Nanobody design against an archaeal peptidylprolyl isomerase

The binder covers a patch of an archaeal peptidylprolyl isomerase where the end of a helix and the loop after it lie beside a short strand. The binding effects described here, like the structures, are computed and have not been measured.

Target sequence, possibly one domain of the protein: MYYRLFSKNRLIKVTDKVKVSHIFVKKYSEAEQILEELRHGADFNNLAKTHSLCTTRKDGGKLPEFSKGRMVKEFEDVAFKLNKGEISGVVKTKIGYHIIKREE

Starting nanobody: QVQLVESGGGLVQAGGSLRLSCAASGFLSDDSVTYWYRQAPGKEREWVAAIKRSGGSTRYADSVKGRFTISRDNAKNTVYLQMNSLKPEDTAVYYCNVLQPTGGGRYMEYWGQGTQVTVSA

Predicted structure:
């Protein structure tokens, strides 16, 4: 839990959480191919099961709900900026490339 | 903003047919894709079929190939799922979903409310 206090005022800080799915690959070209498959009607869940290098691939790329401070910054920044139902473009992190879908 | 409304669900005997409709309101990009998903009680939602708004791209889950046909009428902003040779295991709530590009290299997903299909033995 994370909160913030101010002089003279007390803010009730509600810890924001997000639920996302992702597809992790090592090459930019692979991530771009996945986006192209999505544009042609491939299912995100199936693409994750087929292509993702993360253990979450078995569950269609689904991650447990998380708060800020729990994930690699580049991934987390995109995840919290996505609207519910939005899918990112290619997201680079130091370990590779991700496509992120905001579930909740 | 896109809104999706499914219709055409109902009760049908095994071996029968139904045609589902997904009517869209709002702007749809030529690059958008419409999907059908279904969810049976106690199961995860599963993908059924997809069609791109432009071009000839269609895709089907193995469990429905040869029995279901997805089609579109772009003038009516409507996508159809013709379901033939229905089986009790096809019983589910069927959801329409649209994926389309937004600005900045992102994509937006929209869901309908679902329509119930019940196939009796």
């Amino acid at each position: 839990m994370y909160y913030r206090l101010f002089s003279k005022n007390r803010l009730i800080k509600v810890t924001d959480k997000v639920k996302v799915s992702h597809i992790f690959v090592k090459k930019y070209s692979e991530a771009e191919q996945i986006l192209e498959e999505l544009r042609h009607g491939a299912d995100f869940n199936n693409l994750a099961k087929t292509h993702s290098l993360c253990t979450t691939r078995k569950d269609g790329g689904k991650l447990p709900e998380f708060s800020k401070g729990r994930m690699v910054k580049e991934f987390e920044d995109v995840a919290f900026k996505l609207n519910k139902g939005e899918i990112s473009g290619v997201v680079k992190t130091k370990i590779g490339y991700h496509i992120i879908k905001r579930e909740e | 903003q896109v809104q999706l409304v499914e219709s055409g669900g109902g009760l049908v005997q095994a071996g029968g047919s139904l045609r589902l409709s997904c009517a869209a309101s709002g702007f749809l990009s030529d690059d958008s894709v419409t999907y059908w998903y279904r969810q049976a009680p106690g199961k995860e939602r599963e993908w059924v079929a997809a069609i791109k708004r432009s071009g000839g791209s269609t895709r089907y889950a193995d469990s429905v190939k040869g029995r279901f046909t997805i089609s579109r009428d772009n003038a009516k902003n409507t996508v159809y799922l013709q379901m033939n040779s229905l089986k009790p295991e096809d019983t589910a709530v069927y959801y329409c979903n649209v994926l389309q590009p937004t600005g900045g290299g992102r994509y937006m997903e929209y869901w309908g409310q679902g329509t119930q299909v019940t196939v009796s033995a």

Numbering is sequential along each chain, with no antibody scheme applied. The nanobody's CDR1, CDR2 and framework face target residues E37 to D43, while CDR3 runs along target G85 to G89. Every replacement is made in the binder and compared with the parent, meaning the best design so far.

Round 1. Y35L replaces a CDR1 tyrosine that rests on target G41 and hydrogen-bonds to the backbone of L38 and A42. With this replacement, predicted binding strengthens greatly, and the variant becomes the parent. Leucine keeps only the G41 contact, but binder W47 gains a hydrogen bond to the G41 backbone and binder K52 reaches target H40. Removing the rigid ring probably lets the surrounding residues settle against this loop.

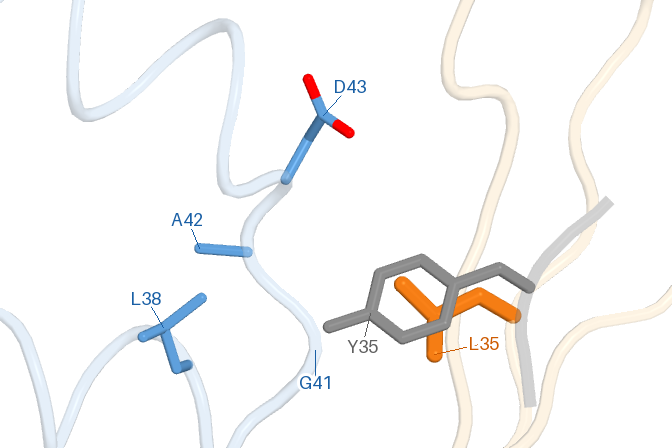
Y35L beside target L38, G41, A42 and D43, with the old side chain gray, the new one orange and target residues blue. Throughout, dashed lines are the polar contacts of just the one model drawn; the text counts only contacts that most of the models share.

Round 2. A50Q lengthens a CDR2 side chain that lies against target G41. Relative to the parent, the variant sharply reduces predicted binding and is dropped. No reliable bound arrangement emerges. Glycine lets a partner come very close, so there is probably no room for glutamine.

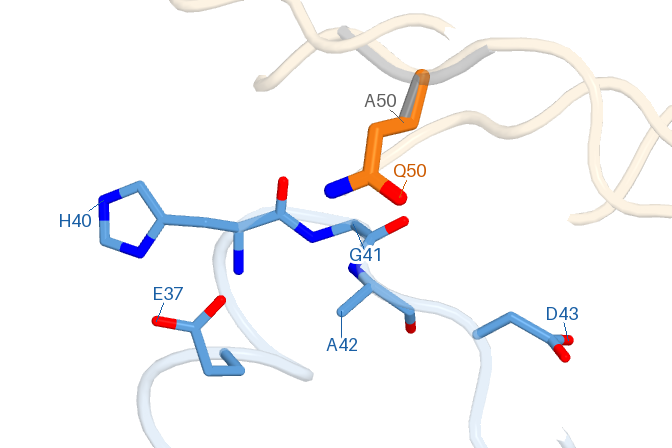
A50Q, overlaid on the parent's pose, near target H40, G41 and A42.

Round 3. E109Q neutralizes a CDR3 glutamate that forms a salt bridge with target K101 and pairs backbone to backbone with G85. Predicted affinity is severely compromised, and the parent stays. The complex cannot be modelled with confidence. Glutamine has nearly the same shape and could keep the backbone bond, which points to the lost charge as the cause.

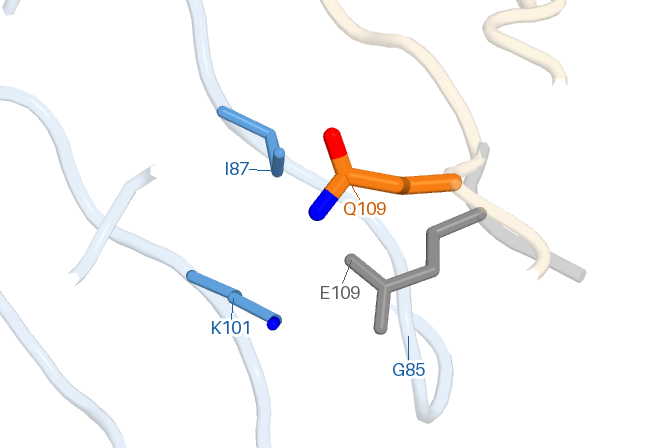
E109Q with target G85, I87 and K101.

Round 4. M108R changes a CDR3 methionine lying across target G85 and E86. Once arginine is in place, binding is expected to weaken greatly, so methionine stays. The variant finds no convincing placement. Although target E86 might seem a good partner, the bulky positive group may be poorly tolerated near target K84.

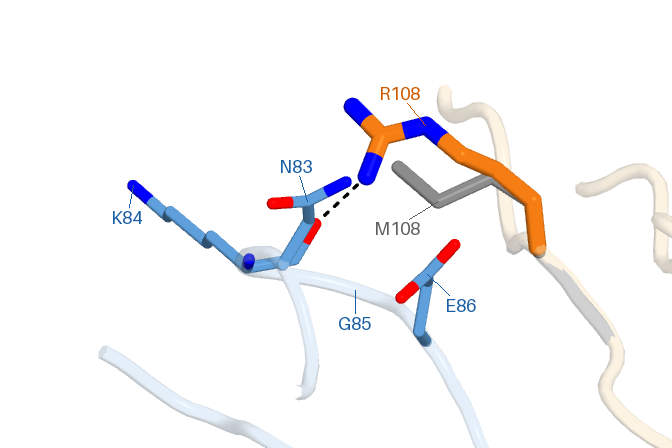
M108R with target K84, G85 and E86.

Round 5. Y107D and E109N come together in CDR3. Y107 leans on target R39, hydrogen-bonds to it and pairs with the I87 backbone, while E109 engages target G85 and K101. The pair cuts predicted binding drastically and is discarded. With no trustworthy structure, blame cannot be divided, though losing the charge at 109 echoes round 3.

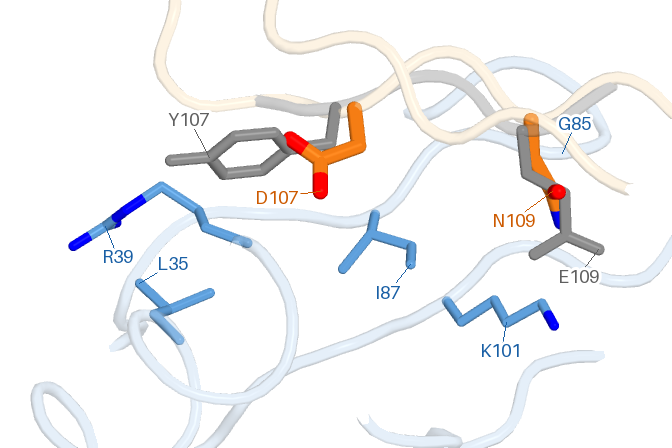
Y107D and E109N, overlaid on the parent's pose, with target R39, G85, I87 and K101.

Round 6. R59M and R106H replace arginines in CDR2 and CDR3. R59 forms a salt bridge with target E37 and contacts H40, including its backbone; R106 lies along target E86 and forms a salt bridge with it. Modelled affinity falls far below the parent's, and neither replacement is kept. The binding mode becomes uncertain. Methionine is neutral and histidine mostly so, and either lost charge pair could be responsible.

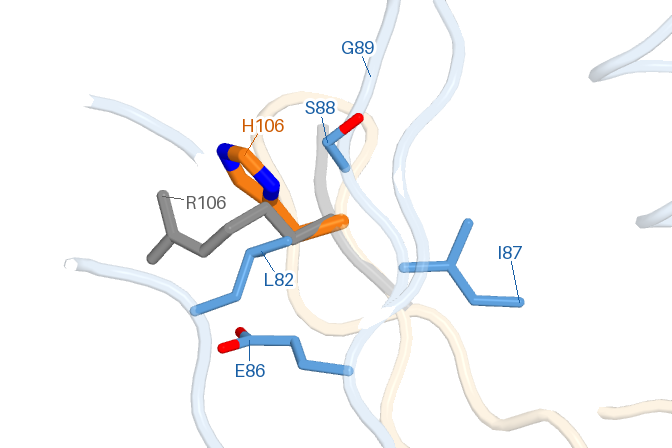
R106H, overlaid on the parent's pose, near target E86, I87 and S88.

Round 7. L35F and T102R alter the leucine touching target G41 and a CDR3 threonine hydrogen-bonded to target E86. When both are applied, the predicted interaction weakens markedly, and the parent stands. No dependable complex results. A ring at 35 may restore the crowding suspected for tyrosine, but the arginine could equally be at fault.

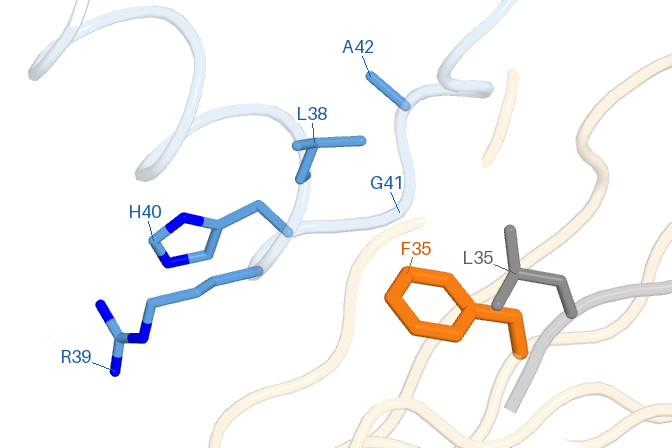
L35F beside target L38, G41 and A42.

Round 8. Y107N replaces only the tyrosine that contacts target R39 and the I87 backbone. The effect on predicted binding is a large loss, so the variant is set aside. Its position on the target is unresolved. Asparagine can still form hydrogen bonds, but probably offers too little nonpolar surface to cover the long stem of target R39.

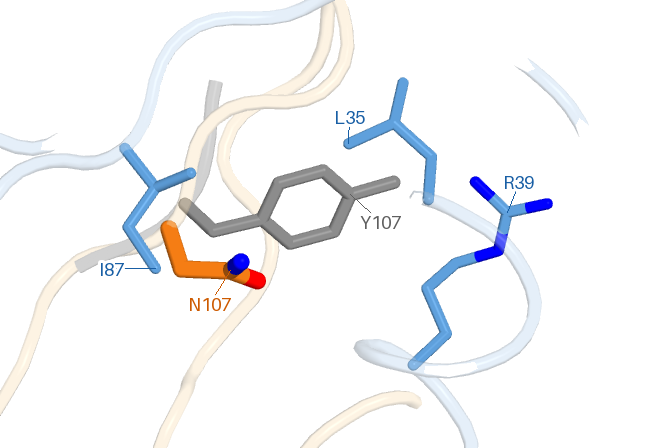
Y107N, overlaid on the parent's pose, with target L35, R39 and I87.

Round 9. R59K and Y107G change the arginine at target E37 and H40 and the tyrosine at target R39 and I87. Expected affinity is badly compromised, leaving the parent in place. No credible docking is found. Glycine removes a whole side chain and may loosen CDR3, so this round cannot show whether lysine would serve at 59.

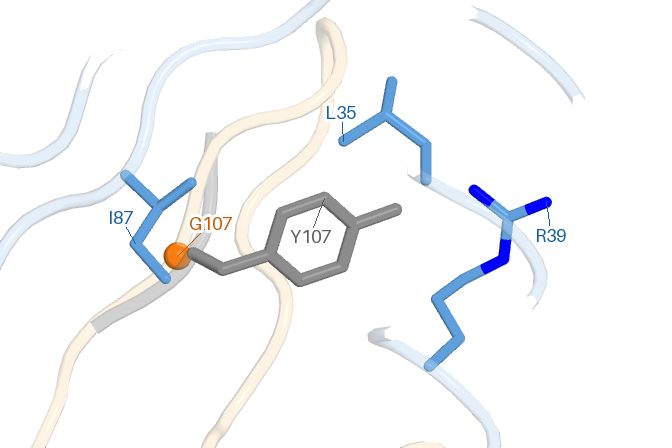
Y107G, overlaid on the parent's pose, with target L35, R39 and I87.

Round 10. R106V and Y107D replace neighbors that engage target E86 and target R39 and I87, respectively. With both applied, modelled binding weakens steeply, and neither carries forward. The complex is poorly defined. Valine cannot form a salt bridge, and any attraction between aspartate and target R39 apparently fails to offset the combined losses.

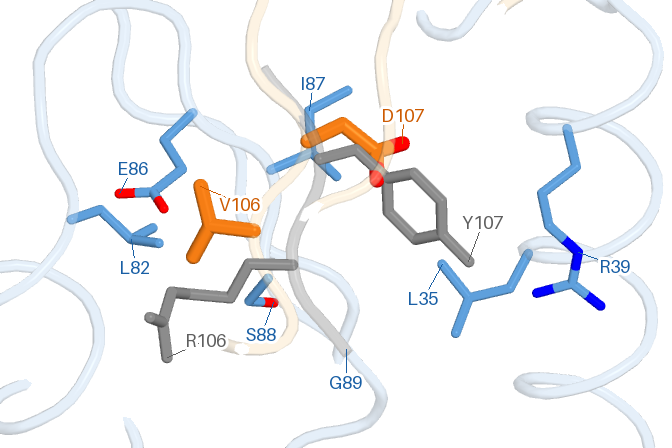
R106V and Y107D, overlaid on the parent's pose, with target R39, E86 and I87.

Round 11. S57I and G105S change a CDR2 serine that grazes target H40 and a CDR3 glycine paired with the backbone of target G89. The variant greatly reduces predicted binding and is not retained. It cannot be placed reliably. The loop may need glycine's backbone freedom, although the isoleucine's share is unknown.

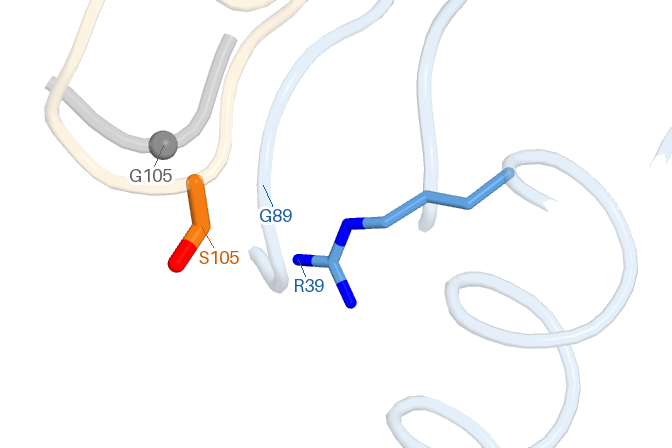
G105S with target R39 and G89.

Round 12. R106I replaces only the arginine that lies along target E86 and pairs with its charge. Predicted affinity is far lower, and arginine stays. No well-supported structure emerges. A short, branched hydrocarbon seems unable to stand in for the salt bridge.

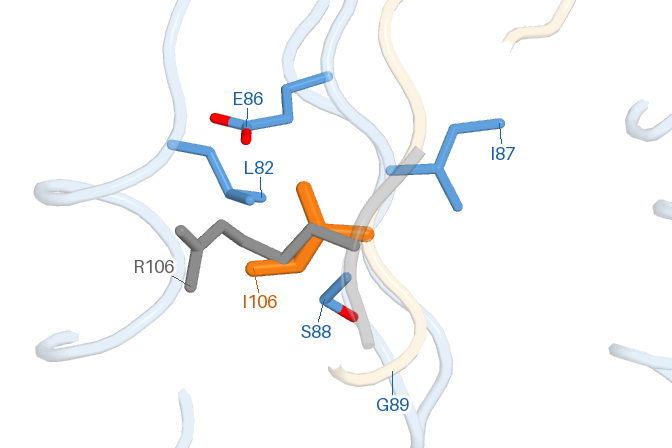
R106I, overlaid on the parent's pose, near target E86, I87 and S88.

Round 13. T102I and Y107L replace the threonine hydrogen-bonded to target E86 and the tyrosine at target R39 and I87. Together they strengthen predicted binding, giving a new parent. Both side-chain hydrogen bonds disappear: I102 now rests against E86, and L107 leans on R39 while keeping the I87 backbone bond. Binder R106 shifts its packing to target S88 but retains its salt bridge. Better nonpolar fit is a plausible reason, though neither replacement can be credited alone.

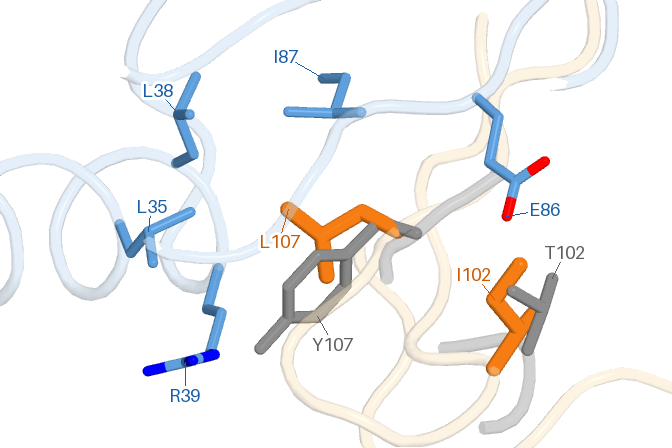
Y107L and T102I with target L38, R39, E86 and I87.

Round 14. L99A shortens a CDR3 leucine nestled against target L38 and I87. Compared with the parent, predicted binding drops heavily, so leucine remains. The modelling settles on no reliable complex. Alanine probably leaves a gap where the target's helix and strand present a shared hydrophobic surface.

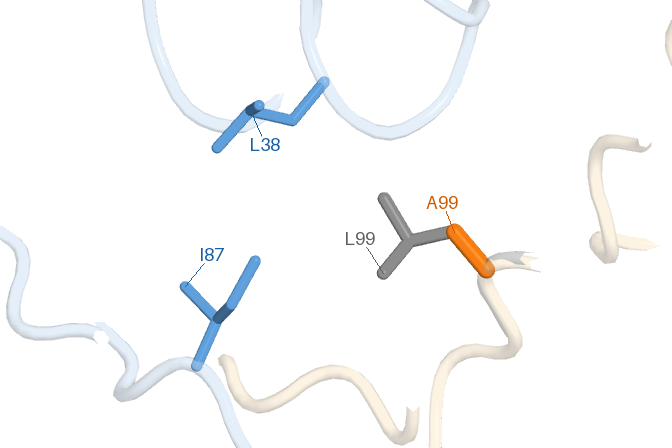
L99A, overlaid on the parent's pose, with target L38 and I87.

Round 15. R106Q replaces the arginine that now touches target S88 and forms a salt bridge with E86. Computed affinity is severely compromised, and the parent is unchanged. The bound arrangement is again uncertain. Since polar glutamine fares poorly, as nonpolar isoleucine does, positive charge and reach are likely what matter.

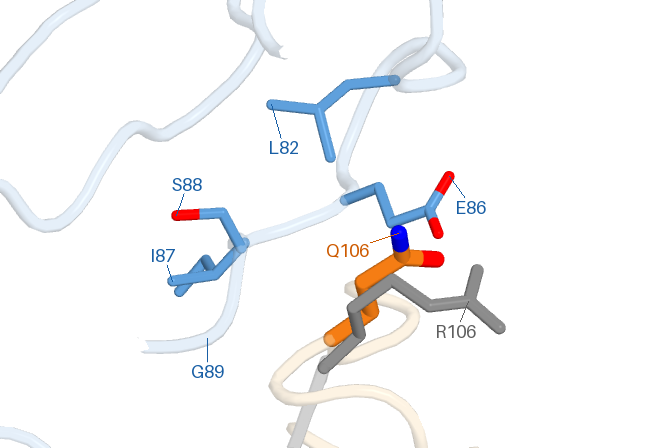
R106Q, overlaid on the parent's pose, near target E86, I87 and S88.

Round 16. L35R changes the CDR1 leucine resting on target G41. With arginine there, binding is expected to strengthen, and this variant becomes the parent. R35 keeps the G41 contact and adds a hydrogen bond to the target A42 backbone. Elsewhere, binder R59 loses its bond to the target H40 backbone, and binder R45 no longer sits near the like-charged target K101. A flexible chain may reach the backbone without the crowding suspected for a ring.

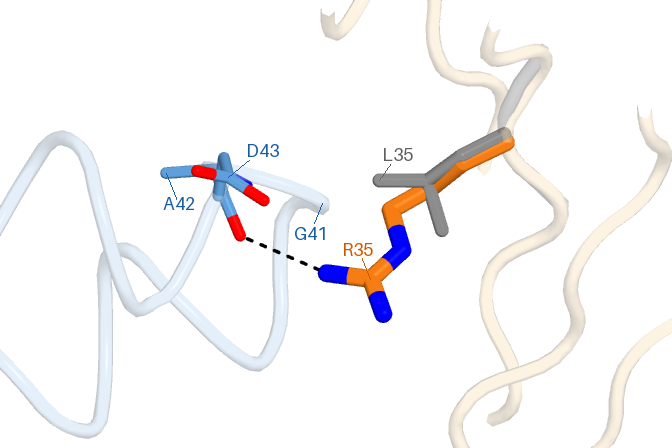
L35R with target G41, A42 and D43.

Round 17. M108Q replaces the methionine lying across target G85 and E86. It does essentially nothing to predicted binding, so the parent is kept. Glutamine gives up that packing for a hydrogen bond to the target K84 backbone, apparently an even trade. Unlike arginine, it is neutral and close to methionine in size.

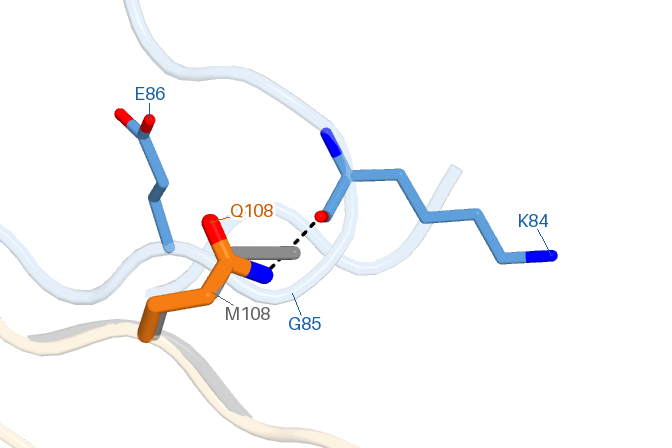
M108Q with target K84, G85 and E86.

Round 18. L107F changes a leucine whose contact in this parent is the backbone bond to target I87. Predicted affinity is about the same, and leucine stays. Phenylalanine keeps that bond and presses against target L38, R39 and I87. However, binder K52 loses its hold on target R39 and H40, and binder L99 loses target I87, which may cancel the gain.

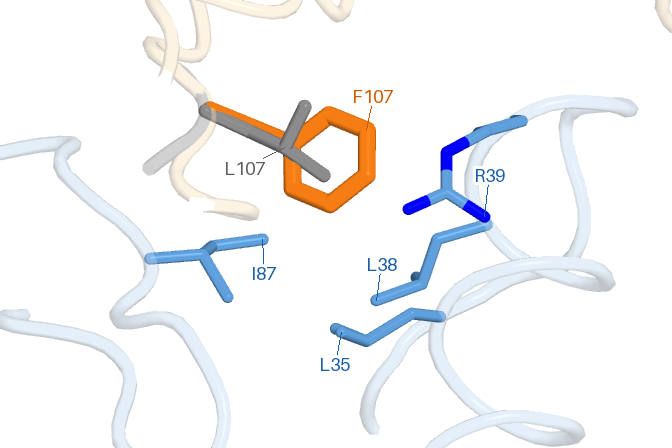
L107F with target L35, L38, R39 and I87.

Round 19. S57N replaces the CDR2 serine that skims target H40. With this replacement, modelled binding persists almost unchanged, and serine is retained. Asparagine makes equally marginal contact, suggesting that this edge position contributes little.

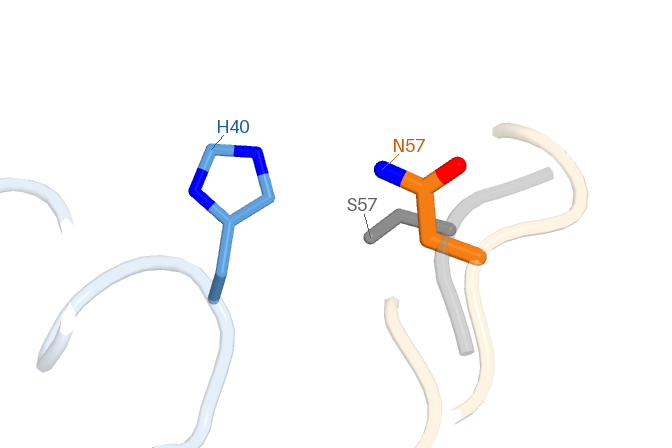
S57N beside target H40.

The best design overall comes from round 16 and differs from the start by Y35R, T102I and Y107L. Its predicted binding is far better than the starting nanobody's, and its interface is modelled with confidence.

Final sequence: QVQLVESGGGLVQAGGSLRLSCAASGFLSDDSVTRWYRQAPGKEREWVAAIKRSGGSTRYADSVKGRFTISRDNAKNTVYLQMNSLKPEDTAVYYCNVLQPIGGGRLMEYWGQGTQVTVSA

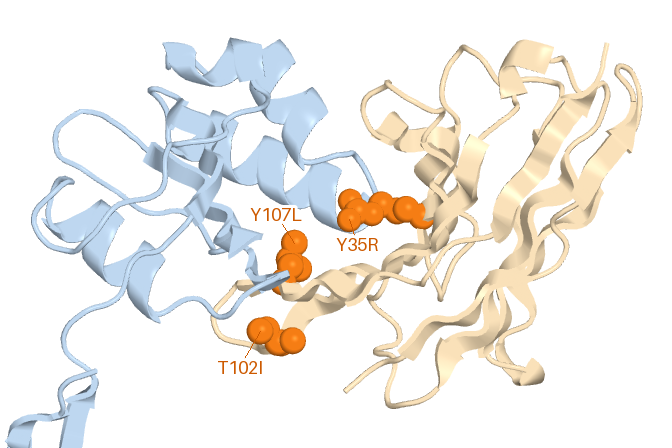
The whole final complex, with the target pale blue, the binder pale orange and side chains that differ from the start as orange spheres.

Around target G41, the predictions favor a close fit: small alanine at binder 50, and arginine or, less strongly, leucine at binder 35 in preference to an aromatic ring. Binder Y37 and W47 support this region through target D43. Along the target's strand, they favor keeping CDR3's backbone pairing with G85 and I87, together with the salt bridges from binder R106 to target E86 and binder E109 to target K101. Binder R59 and G105 are sensible to keep, though neither is tested alone.

Near target L38, R39 and I87, the predictions favor substantial hydrophobic side chains: leucine at binder 99 and leucine or phenylalanine at 107, with isoleucine at 102 accompanying them. Binder 108 accepts methionine or glutamine, and 57 serine or asparagine. They disfavor neutralizing 106 or 109, shrinking 99, putting glutamine at 50 or arginine at 108, and placing a small polar residue at 107.